Q: The target is an EthD domain-containing protein from Hypocreales, possibly a single domain of it: MSYVVTVLYPHREGATFDHKYYLDKHMPLVDRHWKPAGLQKWEIVDFDFSADGKAPQFSVAAVLTWKDEESSKAALAGPGGAEIVGDIVKFSSEQPIIIAGRLAATG

The starting binder is a nanobody, numbered sequentially along its chain: QVQLQESGGGLVQAGGSLRLSCAVSGSISSILLTGWYRQAPGKQREFVASIFSGGSTVYRDSVKGRFTISRDNAKNTVYLQMNSLKPEDTAVYYCNALALAYSPGDGGGNYWGQGTQVTVSS

A model of the two together, with the target as the first chain:
Amino acid sequence: MSYVVTVLYPHREGATFDHKYYLDKHMPLVDRHWKPAGLQKWEIVDFDFSADGKAPQFSVAAVLTWKDEESSKAALAGPGGAEIVGDIVKFSSEQPIIIAGRLAATG
Amino acid sequence: QVQLQESGGGLVQAGGSLRLSCAVSGSISSILLTGWYRQAPGKQREFVASIFSGGSTVYRDSVKGRFTISRDNAKNTVYLQMNSLKPEDTAVYYCNALALAYSPGDGGGNYWGQGTQVTVSS
């Protein structure tokens, strides 16, 4: 059963996110370690709208689709996990929120 | 920003048991997982077991069924219960934590203890 890990970077006054580094350096690092370990795809969302008229609560999301829950957790526990998590300070001033669950449906 | 202190290593005969402890302090709320690696002389460090902050566990295949990782949240301590020990389990065991980094230069969020020797005699 596919397992989806969503990484949300908070939007706060003064927060920074280096989109160029993220796409040019960080995501290739993710590919190198995690595609062989069962990561099937990743999708990046740049939020620019909130229905309440305020700034979105998050600036960026990474949506990571894994083969299964076991693969996703083993990959984070492996040596690639430390390298990838440690790279976050190079592109984000904010500590992300990470939530995950099974892929329940598609349309 | 995270400090790890291991204890519980020692000498034990094959078939015996040991329990390793890793006391965790510092920026604990940022920790994603805590676990154990080991390194025998002349070999590369290898993964043993990890526990996520939410309680899920991951084990190296060769230790599944013999080793159990657990966490006491009141004491901020992670344990590795090692049963049915074999001479090939002889190694220095290192506690490891992976945390989200809070500040520049904190080592990328990957923290290590000093290690504790486990020796299994035949």
């Amino acid at each position: 059963m596919s397992y989806v890990v969503t990484v949300l970077y908070p939007h706060r006054e003064g927060a920074t996110f280096d989109h160029k580094y993220y796409l040019d350096k960080h995501m290739p690092l993710v590919d190198r370690h995690w595609k062989p370990a069962g990561l099937q795809k990743w999708e990046i969302v740049d939020f620019d709208f909130s229905a309440d008229g305020k700034a979105p609560q998050f600036s960026v999301a990474a949506v990571l689709t894994w083969k299964d829950e076991e693969s996703s957790k083993a990959a984070l526990a492996g040596p690639g996990g430390a390298e990838i998590v440690g790279d976050i300070v190079k592109f984000s001033s904010e500590q992300p929120i990470i939530i995950a669950g099974r892929l329940a449906a598609t349309g | 920003q995270v400090q790890l202190q291991e204890s519980g290593g020692g000498l034990v005969q094959a078939g015996g048991s040991l329990r390793l402890s890793c006391a965790v302090s510092g920026s604990i709320s940022s920790i994603l997982l805590t676990g154990w690696y080991r390194q025998a002389p002349g070999k590369q460090r290898e993964f043993v077991a990890s526990i996520f902050s939410g309680g899920s566990t991951v084990y190296r295949d060769s230790v599944k069924g013999r080793f159990t990782i657990s966490r006491d949240n009141a004491k901020n301590t992670v344990y590795l219960q090692m049963n049915s020990l074999k001479p090939e389990d002889t190694a220095v065991y290192y506690c490891n934590a992976l945390a989200l980094a809070y500040s520049p230069g904190d080592g990328g969020g990957n923290y290590w203890g000093q290690g504790t020797q486990v020796t299994v005699s035949s």

How does it sit?

A: All structures and effects on binding here are computed, not measured. The binder covers a largely helical patch. Its CDR2 residues Phe52, Ser56 and Val58 gather around target Lys73, to which Ser56 hydrogen-bonds. In CDR1, Leu32 meets target Val85, and Leu33 meets Leu76 and Ala77. Framework Phe47 rests on target Ala77, whose backbone hydrogen-bonds to binder Tyr37. In CDR3, Leu98 and Asn110 lie against target Ala82, while Leu100 and Tyr102 reach the target loop at Gln95.

Q: Is the G108S variant predicted to gain or lose affinity?

A: It loses affinity in the prediction. Gly108, in CDR3, only grazes target Ala82, Val85 and Gly86. With serine, no reliable pose emerges, so the contacts offer no explanation.

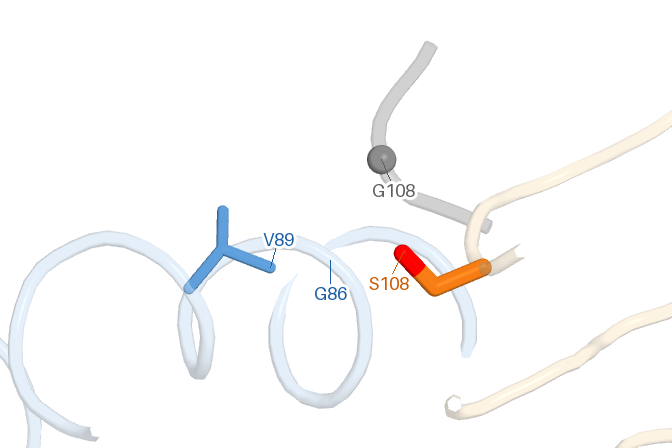
G108S overlaid on the earlier pose near target Gly86 and Val89, with the old side chain gray, the new one orange and target residues blue. In every panel, a dashed line is a polar contact in that particular model; the text follows the consensus of the predictions, so the two can differ.

Q: Would L33F make the modelled binding worse or better?

A: Worse. Leu33, in CDR1, lies against target Leu76 and Ala77, and the variant cannot be placed with confidence. Phenylalanine is also hydrophobic, but its rigid ring may be too bulky here.

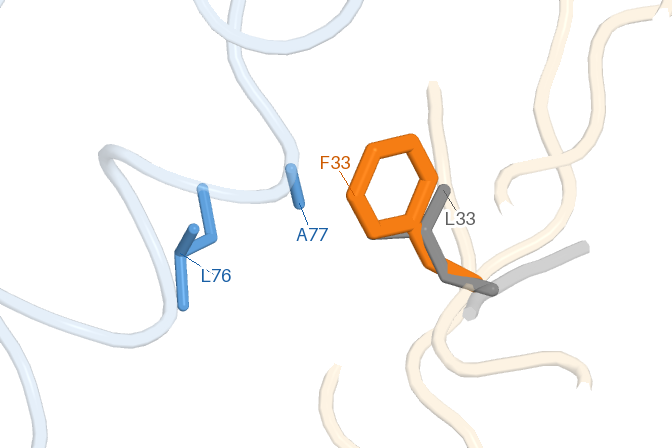
L33F beside target Leu76 and Ala77.

Q: Should the variant with L32F, S56Y and L100V be considered a predicted downgrade?

A: Yes, a downgrade. The mutations alter Leu32 against target Val85, Ser56 at Lys73, and Leu100 against Gln95 and Pro96. The resulting pose is uncertain, and no single mutation can be blamed.

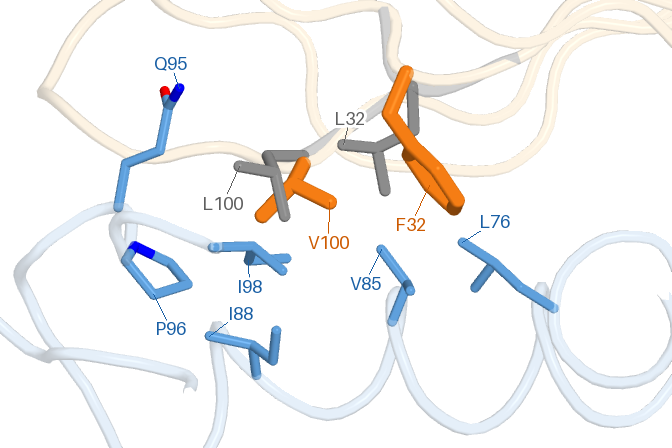
L100V and L32F overlaid on the earlier pose, with target Leu76, Val85, Ile88, Gln95, Pro96 and Ile98.

Q: Rate A101P for its computed effect on binding.

A: Neutral, most likely. Ala101, in CDR3, just brushes target Val89. Proline sits against it more fully and forms a backbone hydrogen bond to Gln95, but binder Tyr102 loses its contact with Gln95. These changes may cancel, and the starting design stays.

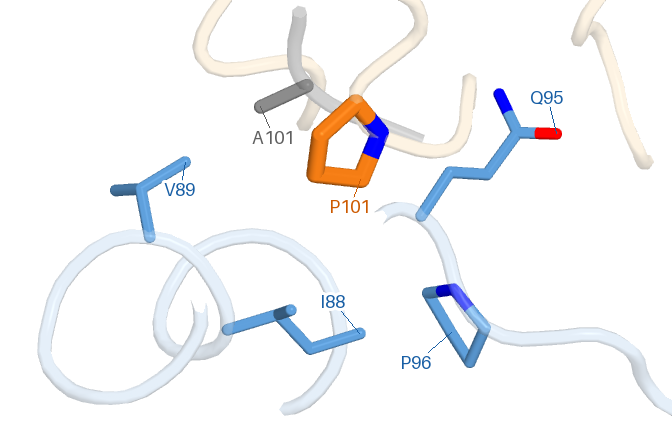
A101P with target Ile88, Val89, Gln95 and Pro96.

Q: Is the L100I variant expected to bind less or more avidly than the best design so far?

A: Less avidly, by prediction. Leu100 rests on target Gln95 and Pro96, while the isoleucine variant finds no dependable placement. Isoleucine is the same size but branches nearer the backbone, so shape may matter.

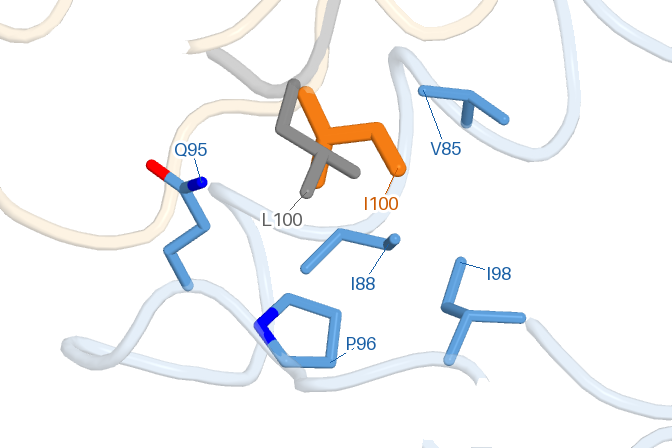
L100I overlaid on the earlier pose, with target Val85, Ile88, Gln95, Pro96 and Ile98.

Q: Does G108L gain or lose predicted affinity?

A: It loses predicted affinity. Gly108 skims the target helix at Ala82, Val85 and Gly86, and leucine leaves the pose unresolved. Since serine also fared worse, this version of CDR3 may rely on glycine's flexibility or small size.

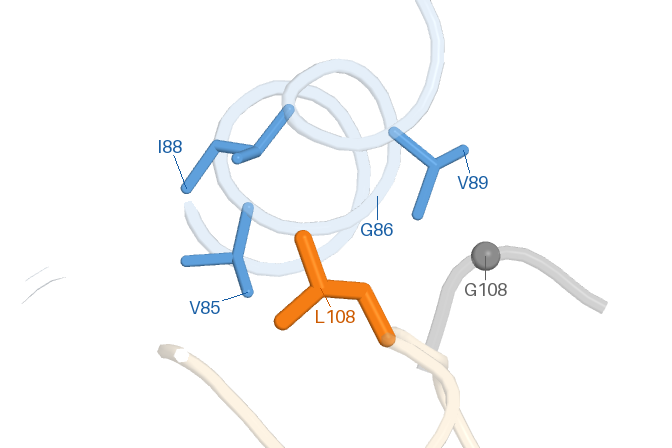
G108L overlaid on the earlier pose near target Val85, Gly86, Ile88 and Val89.

Q: Hypothetically, would L32V make binding worse or better?

A: Worse, as modelled. Leu32 reaches from CDR1 to target Val85. The shorter valine may fill that hydrophobic space less well, though there is no trustworthy pose to check.

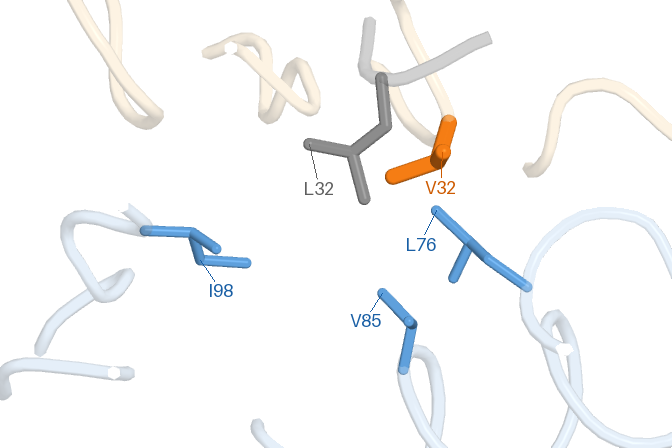
L32V with target Leu76, Val85 and Ile98.

Q: Is combining S56F, V58L and G108S a predicted downgrade?

A: No, a predicted upgrade, and all three are carried forward. Phe56 gives up serine's hydrogen bond to target Lys73 but spreads across Glu69, Glu70 and Lys73, whose side-chain carbons can support a ring. Leu58 keeps valine's contacts with Lys73 and Ala74. Ser108 hardly meets the target, and binder Phe47 leaves Ala77. Because G108S alone fared worse, the CDR2 mutations are the likelier source of the gain.

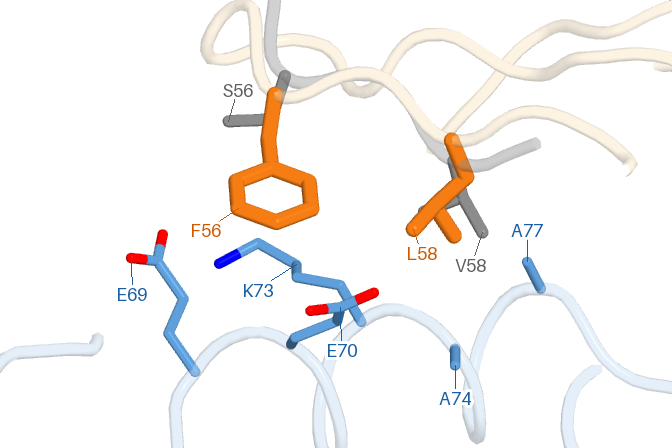
V58L and S56F with target Glu69, Glu70, Lys73, Ala74 and Ala77.

Q: How does G107I rate in the predictions?

A: Very harmful, most likely. Gly107 has no consistent target contact, yet the isoleucine variant cannot be positioned reliably. The contacts do not explain this, but CDR3 may need a bend that glycine allows.

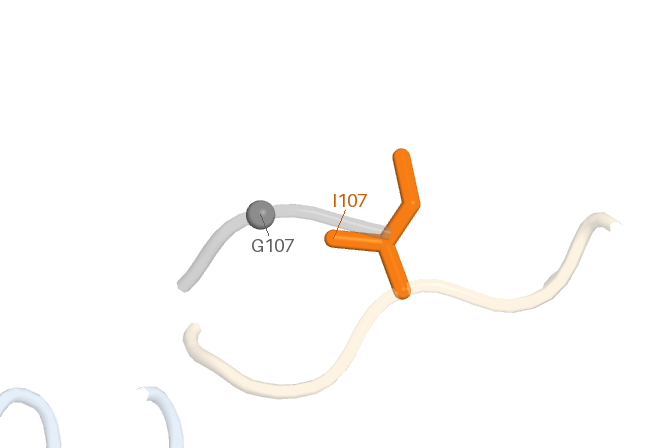
G107I overlaid on the earlier pose, with no target residue near enough to draw.

Q: Should F56S bind less or more avidly than the best design so far?

A: Far less avidly, the prediction says. Restoring serine removes the ring lying across target Glu69, Glu70 and Lys73, and the pose becomes uncertain. This isolates position 56: alongside Leu58 and Ser108, phenylalanine matters greatly.

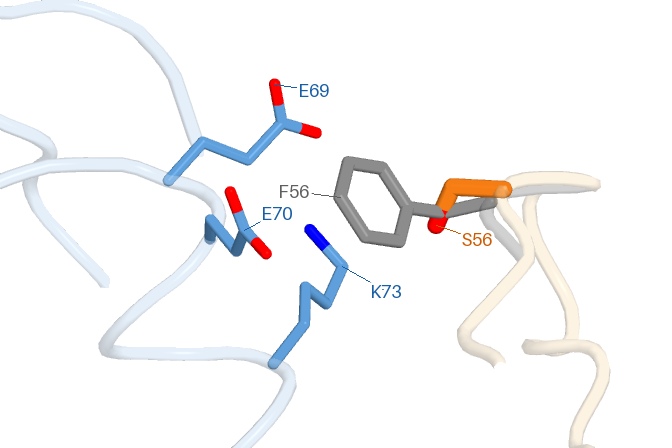
F56S overlaid on the earlier pose, with target Glu69, Glu70 and Lys73.

Q: Does A101P gain or lose modelled affinity when made on the best design so far?

A: It gains a great deal of modelled affinity and is kept. Where alanine only grazed target Val89 and Gln95, proline again presses on Val89 and makes a backbone hydrogen bond to Gln95. This time the backbone of binder Leu100 also bonds to Gln95. Proline may stiffen CDR3 in a useful shape, but its earlier neutral result shows that the benefit depends on the rest of the binder.

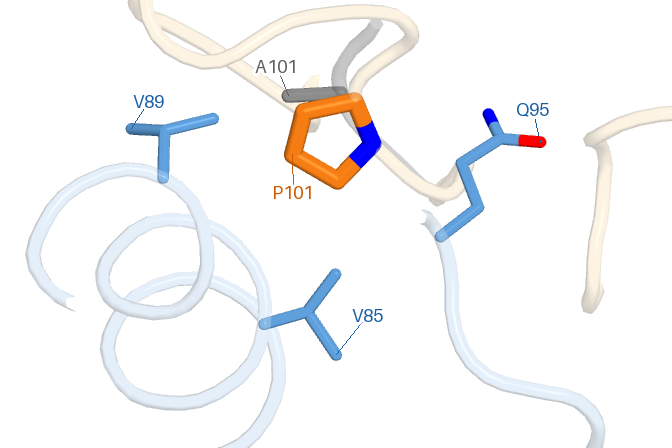
A101P with target Val85, Val89 and Gln95.

Q: Would L32N, S103T and P104V together make predicted binding worse or better?

A: Much worse. Leu32 now lightly touches target Leu76, Val85 and Ile98, while Ser103 and Pro104 in CDR3 brush Val89. The variant has no credible pose. A polar asparagine among hydrophobic residues could be costly, as could losing proline's rigidity, but the effects cannot be separated.

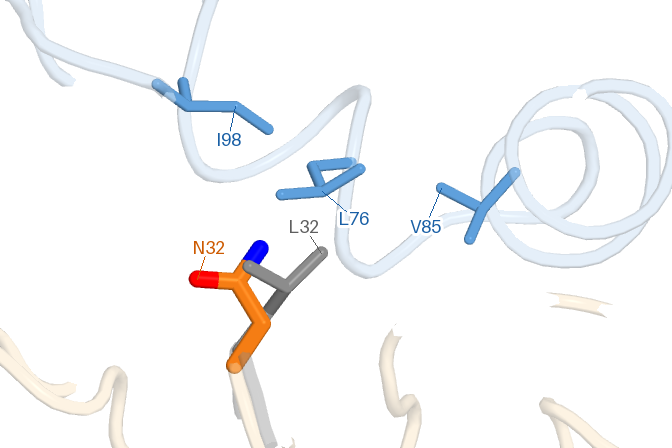
L32N overlaid on the earlier pose, with target Leu76, Val85 and Ile98.

Q: Does L98G count as a computed downgrade?

A: Yes, a large one. Leu98, in CDR3, nestles against target Leu76, Gly81, Ala82 and Val85. Glycine yields no firm pose, probably because removing the side chain hollows out the hydrophobic middle of the interface.

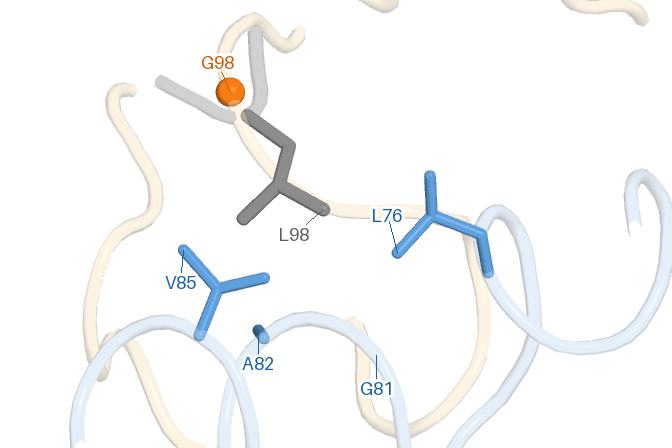
L98G overlaid on the earlier pose, with target Leu76, Gly81, Ala82 and Val85.

Q: Rate G109T for its expected effect on binding.

A: Beneficial, most likely, and it is carried forward. Gly109, in CDR3, only skims target Gly86, whereas threonine settles against Val85 and Gly86. Binder Pro101 also reaches Ile88, though Leu100 loses its backbone hydrogen bond to Gln95. Target Gly86 has no side chain, which may leave room for a compact residue to lie close to the helix.

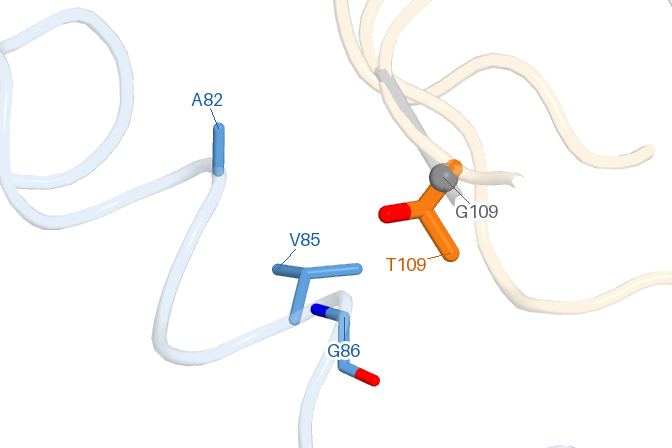
G109T with target Ala82, Val85 and Gly86.

Q: Is G54D expected to bind less or more avidly than the best design so far?

A: More avidly, by prediction, so it is kept. Gly54, in CDR2, makes no lasting contact, while aspartate forms a salt bridge with target Lys73. It also comes near the negatively charged Glu69, but the attraction appears to outweigh that repulsion.

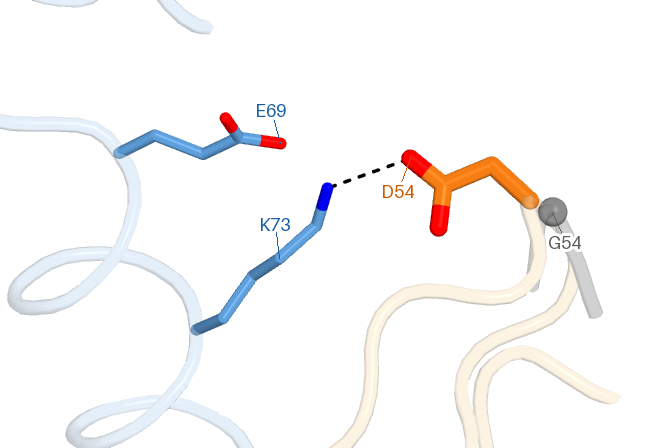
G54D with target Glu69 and Lys73.

Q: Does the F52Y variant gain or lose computed affinity?

A: It loses computed affinity. Tyrosine keeps the contacts of this CDR2 phenylalanine with target Lys73 and Leu76, and adds a hydrogen bond to the Lys73 backbone. The contacts alone do not explain the loss. Burying the hydroxyl may cost more than its bond returns.

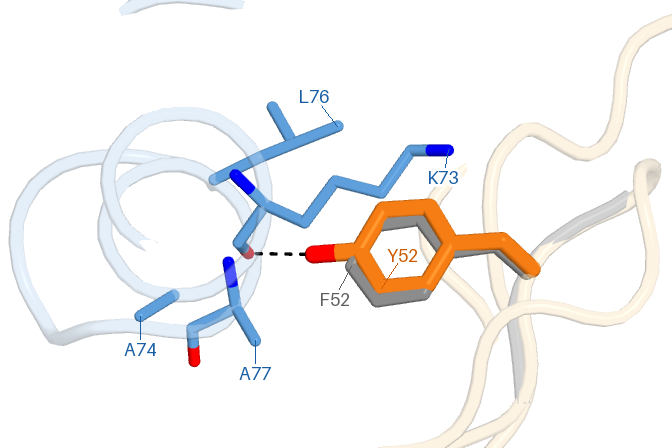
F52Y with target Lys73, Ala74, Leu76 and Ala77.

Q: Would S30Y, L33K and L58V together make modelled binding worse or better?

A: Worse. In CDR1, Tyr30 makes fuller contact with target Gln95 than serine did, and Lys33 still lies on Leu76 and Ala77, though it brings a charge to a nonpolar spot. Val58 keeps target Lys73 but loses Ala74. The charge or the lost contact could be responsible, but neither is tested alone.

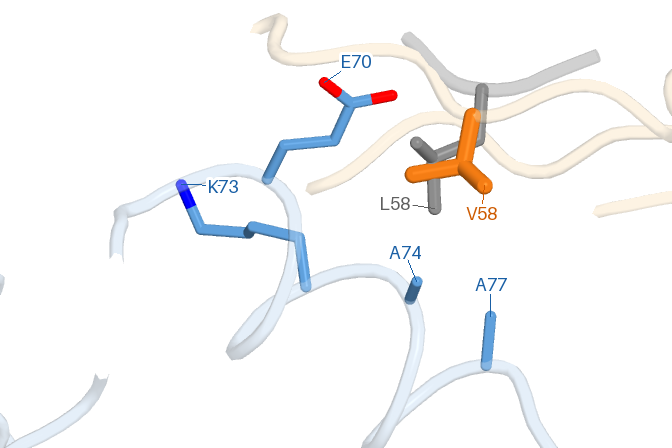
L58V with target Glu70, Lys73, Ala74 and Ala77.

Q: Should D54W be considered a predicted downgrade?

A: Yes, a large one. Tryptophan lies against target Lys73 but cannot keep aspartate's salt bridge. Binder Leu32 also loses contact with Leu76, and Phe56 with Glu70, suggesting that the bulky ring disturbs the wider fit.

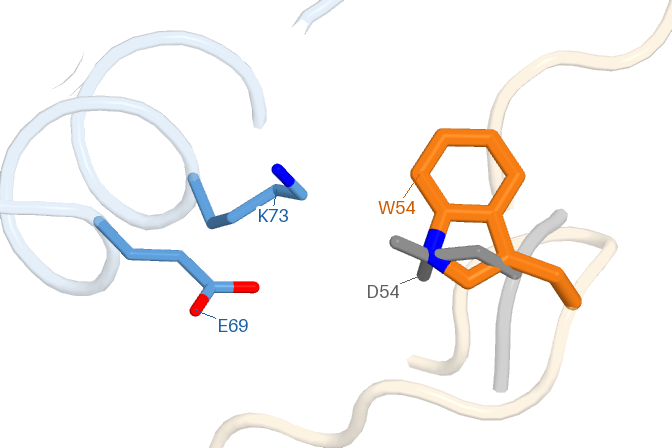
D54W with target Glu69 and Lys73.

Q: What rating do the predictions give P101E?

A: Harmful, most likely. Proline's contacts with target Ile88 and Val89 and its backbone hydrogen bond to Gln95 give way to a faint touch on Gln95. Binder Leu100 regains its backbone bond to Gln95, and Tyr102 meets Val89 and hydrogen-bonds to the Ser92 backbone. These gains apparently cannot replace a rigid, nonpolar residue here.

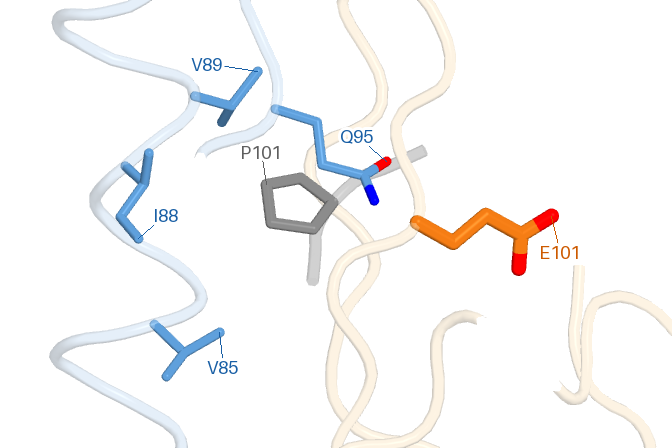
P101E with target Val85, Ile88, Val89 and Gln95.

Q: Which design is best overall?

A: The one carrying G54D, S56F, V58L, A101P, G108S and G109T. It has a confidently modelled interface and is predicted to bind far better than the start.

Its sequence is: QVQLQESGGGLVQAGGSLRLSCAVSGSISSILLTGWYRQAPGKQREFVASIFSDGFTLYRDSVKGRFTISRDNAKNTVYLQMNSLKPEDTAVYYCNALALPYSPGDGSTNYWGQGTQVTVSS

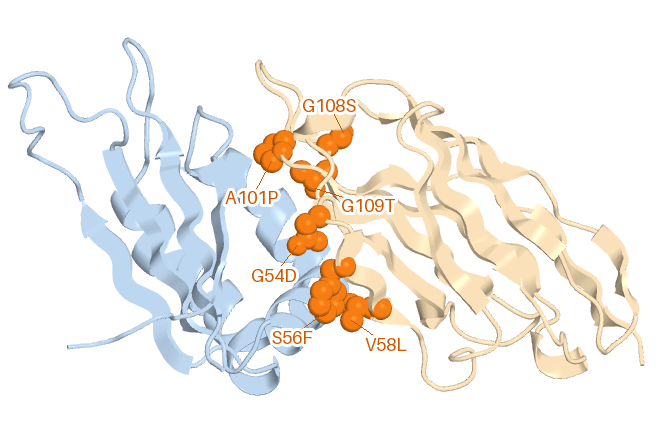
The final complex, with the target pale blue, the binder pale orange and side chains that differ from the start as orange spheres.

Q: What does this target want from a binder?

A: The predictions favor hydrophobic coverage of the target's helices around Leu76, Ala77, Ala82 and Val85, supplied by leucines at binder positions 32, 33 and 98. Around target Lys73, they favor phenylalanine at 52 and 56 and aspartate at 54 for a salt bridge. Leu58 accompanies these, though its own contribution is not isolated.

In CDR3, they favor Leu100 against target Gln95 and Pro96, Pro101 against Ile88 and Val89 once the earlier mutations are present, and a compact Thr109 against Val85 and Gly86. Binder Tyr37 and Asn110 retain their contacts but are never varied.

The predictions argue against shrinking Leu32 or Leu98, reshaping Leu33 or Leu100, and putting a hydroxyl on Phe52, serine at 56, tryptophan at 54 or glutamate at 101. Bulky residues at 107 and 108 also fare badly, although these positions make little or no contact. They favor a close fit over simply adding bulk or hydrogen bonds.